Substitutions in a minibinder against a STAS domain-containing protein

The target is a STAS domain-containing protein from Thiopseudomonas alkaliphila.

Target sequence: MAAAEINLQNQQLSLRGVLDYSTAPALLRQGKALIASAEGATLEINCTEVSKSSSVGLALVLAFMREGLRGNKQLSIVGLPKDMQQIAEVCQLLPLLAATTK

Starting binder sequence: EDFEEAAEKLIDQVGDNESLRKRARKIWKRLKKFLEEEEEEEGEGEEERRKRRELFLLLFANVLWFMVRNDEKRKN

Predicted complex (target, then binder):
């Protein structure tokens, strides 16, 4: 199984690797903690290095967006995978994500 | 625990707005199809399936949260 990682540098939360049921719990805990302690007025969620995702991936991204909003951050998303976009469209959230995607 | 029952509890928490509850149920129905496809493709044991379903409920809860928030902002 490919490893997955999450880190925060310069107001950018970067996700890497395979996002599935086995990797998501640790990523969720780590990402929420990173965002809660993050400095700055903006939060960018970078998905460009995600190699595989699904509904689990979107669950993570939405959770991180909520955490960023709790901290009053301006959100942006880079490299949202097509799998996640398809699920967001089904959920009627694509306009929300489109407004924050670069 | 009952997967469908958990989803209905989340839908109830949307509030007393019947239009929003109807949207939530429609979203749930569509999301279940994605979950079913993922479970077929991955091939899973029972513990793995349970963990995936727990994360799927997290997804649904977050989706509903944004749906309600977006609806409130658009109407105000």

All structures and effects of sequence changes here are computed predictions, not measurements.

With L31F, F34Y and F66L, is the binder predicted to hold the target more firmly? No, less firmly. Binder F66 lies against target L62, M65, R66, L69, L93 and L96, a largely hydrophobic patch that leucine only grazes. The new rings at 31 and 34 reach target L93 and S55 respectively, but apparently do not compensate.

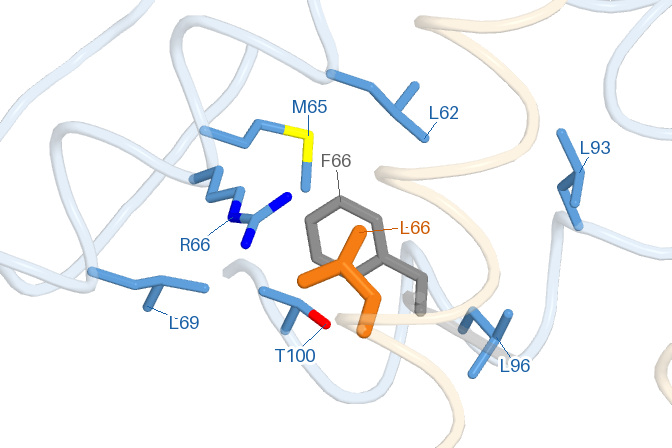
F66L, with the old side chain gray, the new one orange and target residues, including L62, M65 and L93, blue. Only one of the repeated predictions is pictured each time, with dashes for its possible hydrogen bonds; some don't hold up in repeat predictions, and the text doesn't count them.

How do R23K, L31I and E38L affect predicted recognition of the target? It suffers badly. Isoleucine at 31 keeps the contact with target C91, but lysine at 23 drops the hydrogen bond to target Q92. Leucine cannot replace binder E38's hydrogen bonds to the backbone and side chain of target S55, a likely cost.

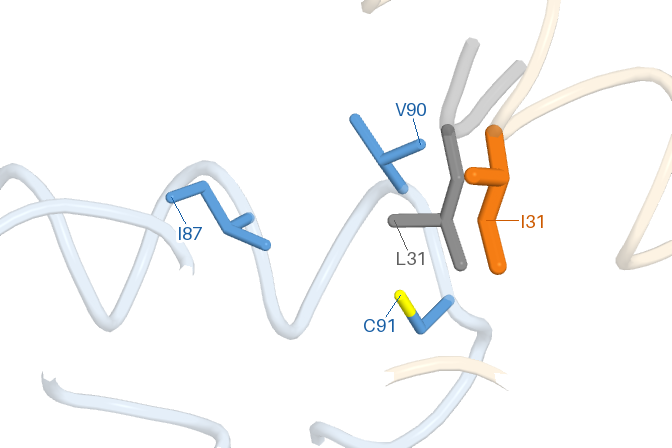
L31I beside target I87, V90 and C91.

What verdict do E40K, K51E and W65F earn? Neutral, with predicted binding flat. Binder position 40 has no lasting target contact, and 51 rests on target Y21 with either charge. Phenylalanine at 65 loses target L69 but keeps R66, so a smaller ring seems tolerable.

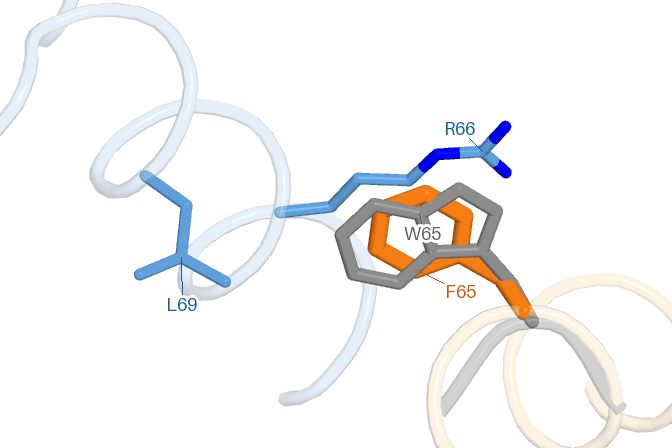
W65F beside target R66 and L69.

If only gains in predicted binding count, does a candidate with F56Q, L59Q and F66Y qualify? No, it falls sharply. Both glutamines lose target S55, and the one at 59 also loses target L58. Tyrosine at 66 hydrogen-bonds to the target backbone but gives up L93. Adding polar groups to this greasy face probably costs more than it returns.

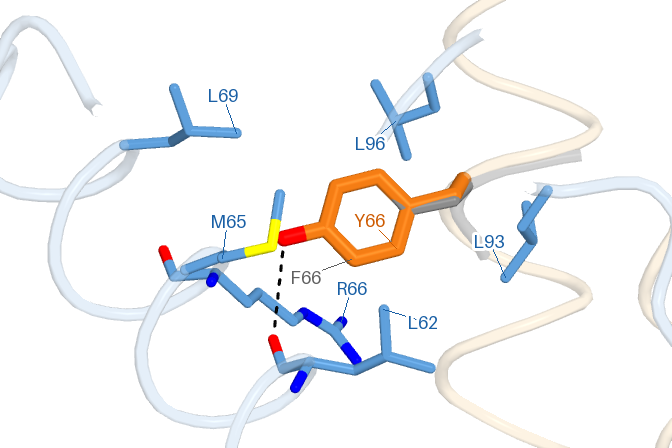
F66Y with target L62, M65, R66 and L93.

Are E38L, L59V and F66Y predicted to improve on the best design so far, still the starting binder? No, they are a large step backward. The substitutions remove the carboxylate that bonds to target S55 and alter two hydrophobic contact residues. The complex has no reliable modelled arrangement, so the new contacts cannot explain the result.

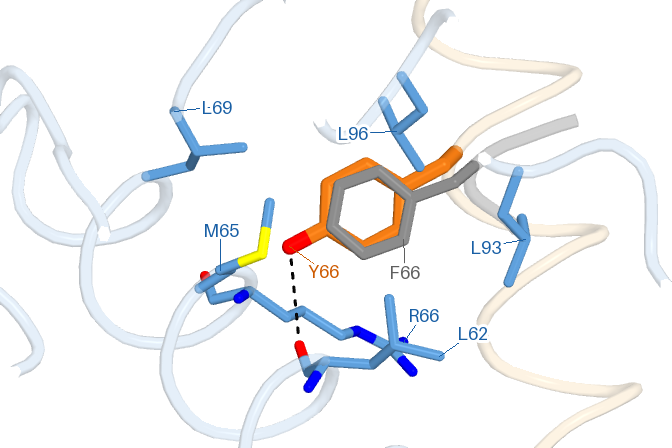
F66Y and target residues including L62, L69 and L96.

Is the candidate carrying I27M, E38S and N62Y an improvement? No, predicted binding is weaker. Serine at 38, probably too short, loses the bonds to target S55, and methionine at 27 keeps target C91 but not Q92. Tyrosine at 62 trades a hydrogen bond to target R66 for one to K32.

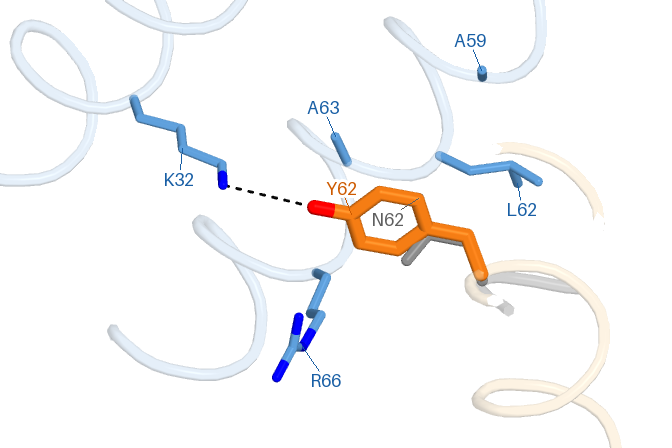
N62Y near target K32, L62, A63 and R66.

Would E38R, E42R and F66T tighten the predicted hold? No, they loosen it greatly. Reversing the charges removes the hydrogen bonds to target S55 and the salt bridge to target K52, whose positive charge should disfavor arginine. Small, polar threonine at 66 retains only L93 of the target's hydrophobic patch.

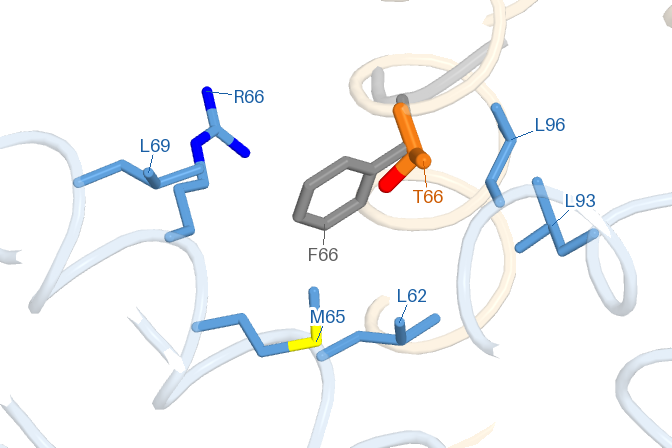
F66T with target L62, M65, L93 and L96.

What do E38S, R52A and L59F do to predicted recognition? It deteriorates severely. Phenylalanine at 59 adds target L62, and alanine at 52 settles against target Y21. However, binder E48 and K51 lose that tyrosine, and serine at 38 again misses target S55. The larger ring may displace its helix, though its effect is not isolated.

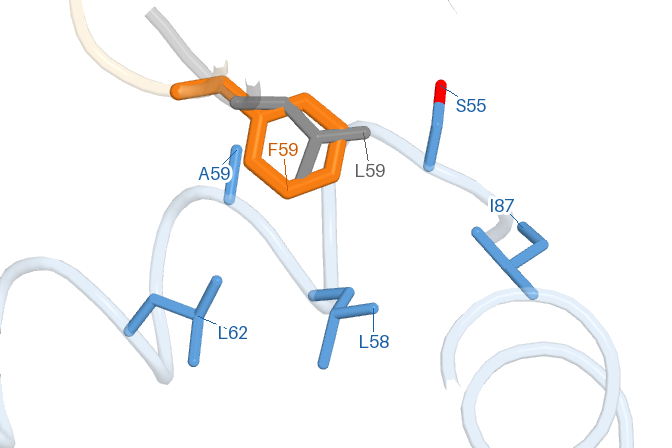
L59F among target S55, L58, A59 and L62.

How should R23K, F34V and R52H be judged? Favorably: predicted binding rises, and this becomes the best design so far. Lysine at 23 touches target Q92 without the former hydrogen bond, valine at 34 keeps target I87 but loses V90, and histidine at 52 skims target Y21, S55 and V56. These contacts do not explain the gain.

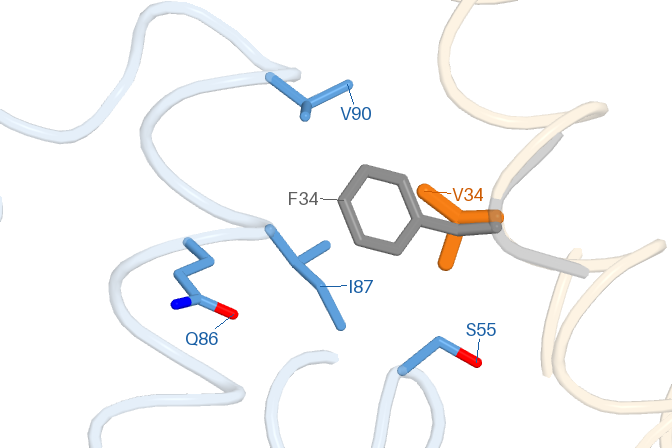
F34V beside target I87 and V90.

Do F56T, N62M and W65D pass the test of stronger predicted binding? No, it drops steeply. Aspartate at 65 forms a salt bridge with target R66, but the tryptophan's packing against R66 and L69 is gone. Methionine at 62 cannot keep asparagine's hydrogen bond to that arginine, and threonine at 56 only brushes target S55. Charge pairing alone seems insufficient here.

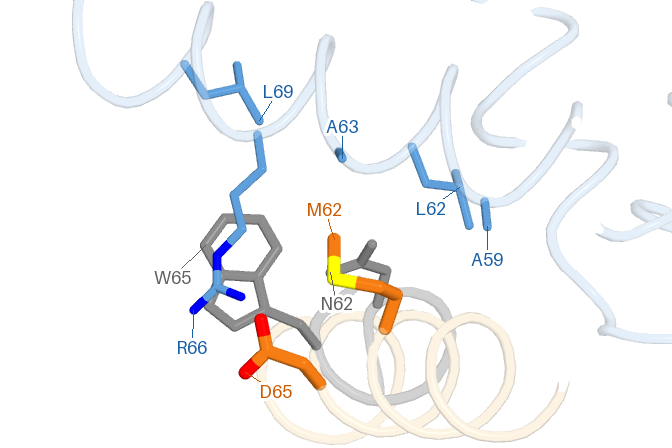
N62M and W65D near target L62, R66 and L69.

Are K9A, K51E and M67H predicted to beat the best design so far? No, they are roughly equal and are not kept. Binder position 9 makes no stable target contact, and 51 just grazes target Y21 either way. Where methionine brushed target L93, histidine at 67 packs against Q92 and L93 and hydrogen-bonds to the C91 backbone, without a net gain.

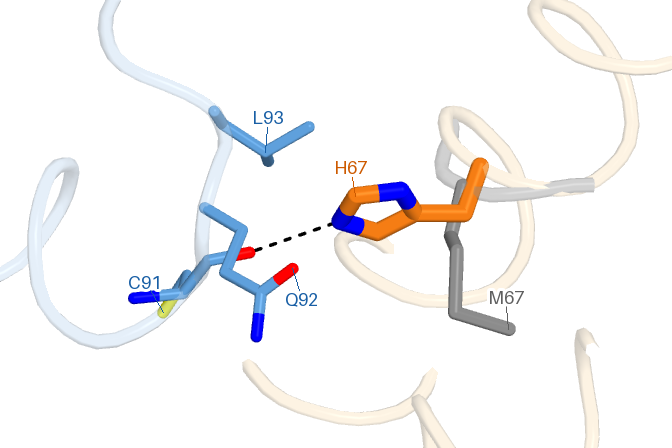
M67H beside target C91, Q92 and L93.

Does a candidate with F56M, L59P and F66I offer better predicted binding? No, far worse. Proline at 59 loses target S55 and L58 and, lacking a backbone NH, may distort the binder's third helix. Isoleucine at 66 reaches target T100 but leaves L62 and L93, while methionine at 56 hardly meets target S55.

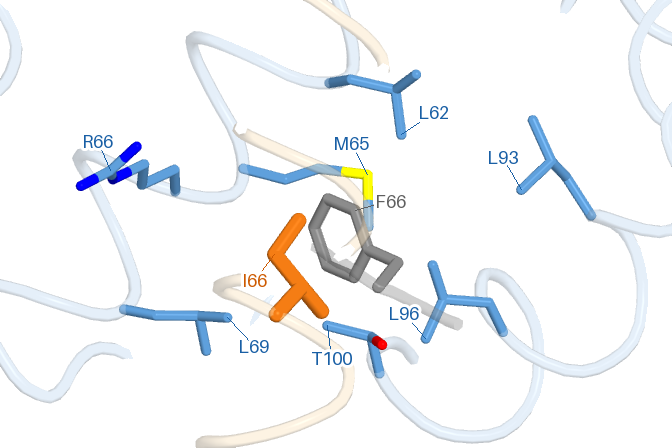
F66I with target M65, L69, L96 and T100.

With W65E, F66D and R69Y, is a firmer hold expected? No, a much weaker one. No dependable pose emerges, so the new contacts are unknown. Plausibly, replacing neighboring aromatic rings with acids leaves charged groups facing the target's leucines and M65, where shedding water is costly.

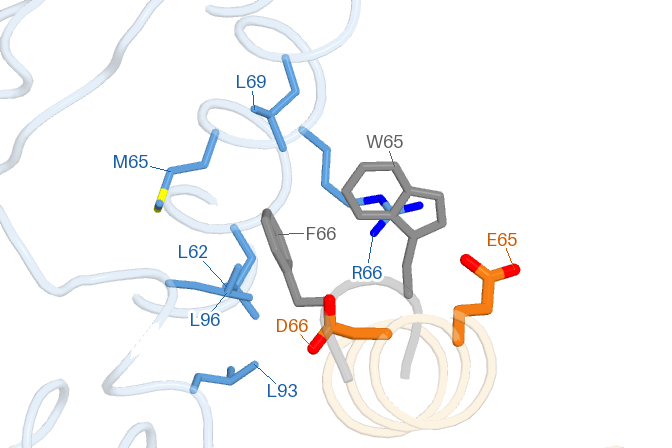
F66D and W65E with target M65, R66 and L69.

How does predicted recognition respond to E44M, M67K and R69K? It looks essentially the same, and the candidate is set aside. Methionine in the binder's loop at 44 packs more closely on target Y21, and lysine at 67 hydrogen-bonds to the backbone of target Q92. Position 69 remains in faint contact with target L69.

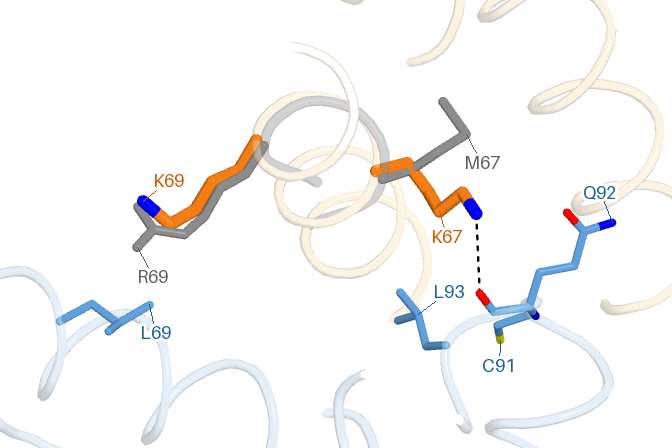
M67K and R69K near target L69, Q92 and L93.

What is the verdict on F56H, V63A and N70H? Neutral: predicted binding is level, so none is retained. Histidine at 56 loosens the contact with target S55, and alanine at 63 keeps target L93 but loses C91. Histidine at 70 packs against target L96, so small losses and gains may cancel.

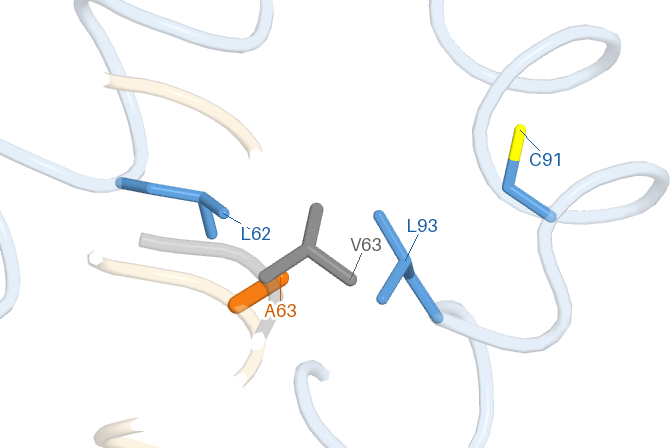
V63A beside target L62, C91 and L93.

Do E44F, L55W and V63T qualify as a gain in predicted binding? They do, giving a new best design so far. Tryptophan at 55 keeps leucine's contacts with target Y21, A24 and V56 and extends to P25, L28 and L60. Phenylalanine at 44 packs on target Y21, which glutamate only skimmed, and threonine at 63 preserves valine's contacts with target C91 and L93. Broader hydrophobic coverage is the likely benefit, though no substitution is tested alone.

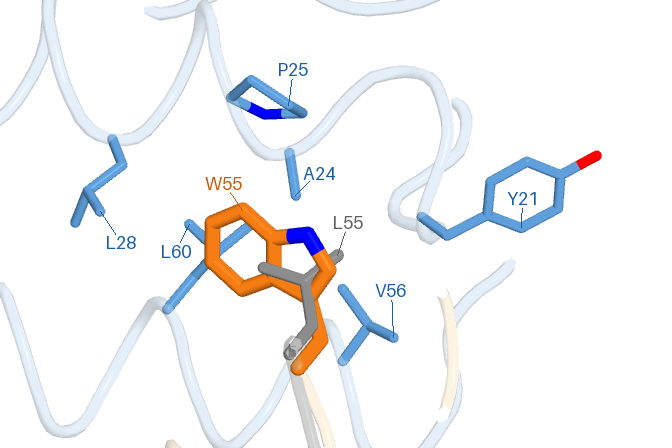
L55W among target Y21, A24, P25, L28, V56 and L60.

Are L58F, M67H and N70E predicted to advance on that design? Yes, they improve it, and all are carried forward. None of the replaced residues had a lasting target contact in that design. Phenylalanine at 58 now reaches target L28 and A63, histidine at 67 bonds to the target's C91 backbone and packs against Q92 and L93, and glutamate at 70 grazes target L96. M67H appeared earlier in a neutral candidate, so it may depend on its companions, or the new ring at 58 may matter more.

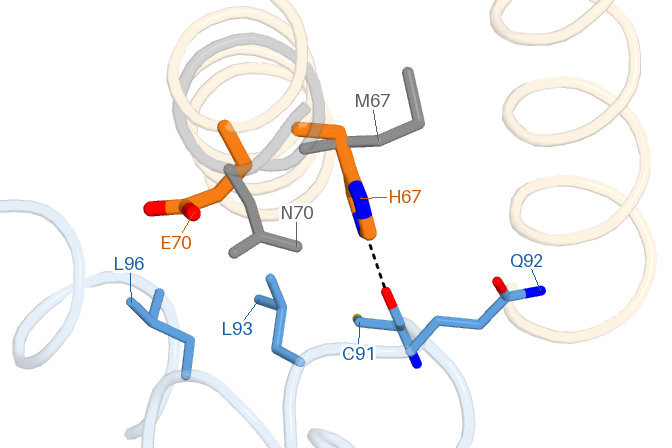
M67H and N70E near target C91, Q92, L93 and L96.

Is the candidate with E38Q, E42R and E48V an improvement? No, predicted binding slips back. Valine at 48 still rests on target Y21, but arginine at 42 loses the salt bridge to target K52. Glutamine at 38, despite its similar shape, loses the hydrogen bonds to target S55, suggesting that the carboxylate itself matters.

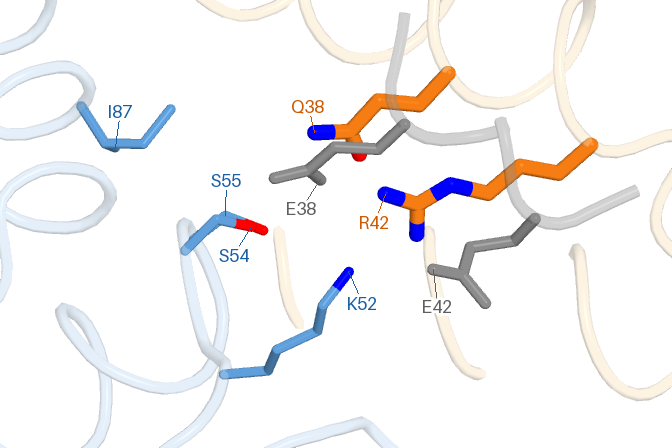
E38Q and E42R near target K52, S54 and S55.

Would W65D, F66Y and H67L make the predicted hold firmer? No, less firm. Aspartate at 65 again trades packing for a salt bridge with target R66. Tyrosine at 66 bonds to the target backbone but loses M65 and L69, and leucine at 67 gives up histidine's hydrogen bond and packing. The new polar links apparently cannot repay these losses.

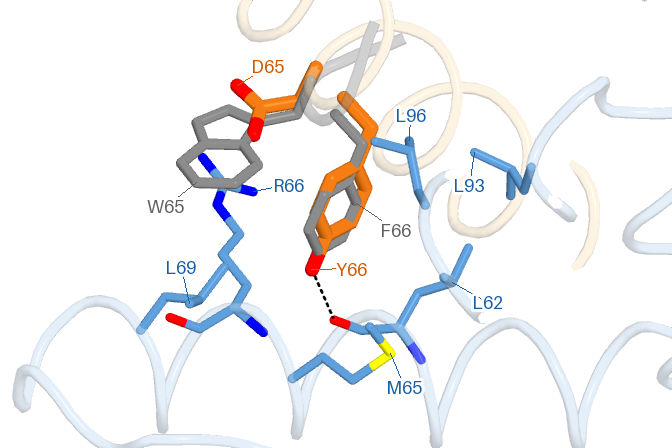
F66Y and W65D near target L62, M65, R66 and L69.

The best design overall carries R23K, F34V, E44F, R52H, L55W, L58F, V63T, M67H and N70E. It has a confidently modelled interface and is predicted to bind far better than the starting binder.

Final binder sequence: EDFEEAAEKLIDQVGDNESLRKKARKIWKRLKKVLEEEEEEEGFGEEERRKHREWFLFLFANTLWFHVREDEKRKN

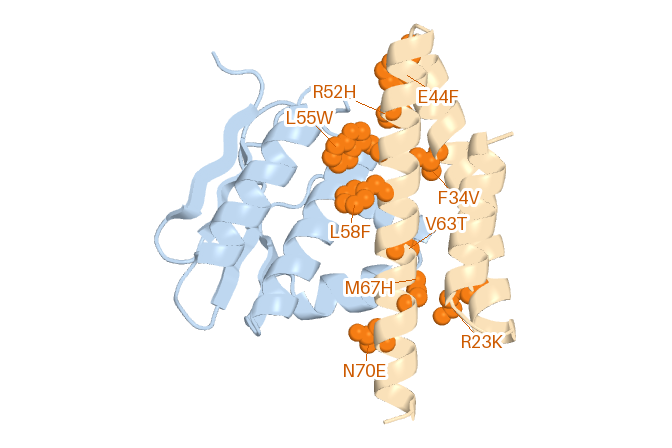
The whole final complex, with the target pale blue, the binder pale orange and side chains that differ from the start as orange spheres.

For this target, the predictions favor broad hydrophobic coverage from the binder's third helix. That means phenylalanine at 66 against target L62, M65, L69 and L96, leucine at 59 against target S55, L58 and A59, and an aromatic ring at 65 beside target R66. Rings at 44, 55 and 58, covering the target surface around Y21 and L28, accompany the later gains. From the second helix, binder I27, L31 and V34 cover target I87, V90 and C91.

The favored polar contacts are glutamate at 38 for target S55, glutamate at 42 for target K52, asparagine at 62 for target R66 and, less certainly, histidine at 67 for the target's C91 backbone. The predictions argue against replacing binder E38, L59, N62 or F66, or placing a positive charge at 42 or an acid at 65. Every candidate that does so fares worse, although each carries several substitutions, leaving individual contributions uncertain.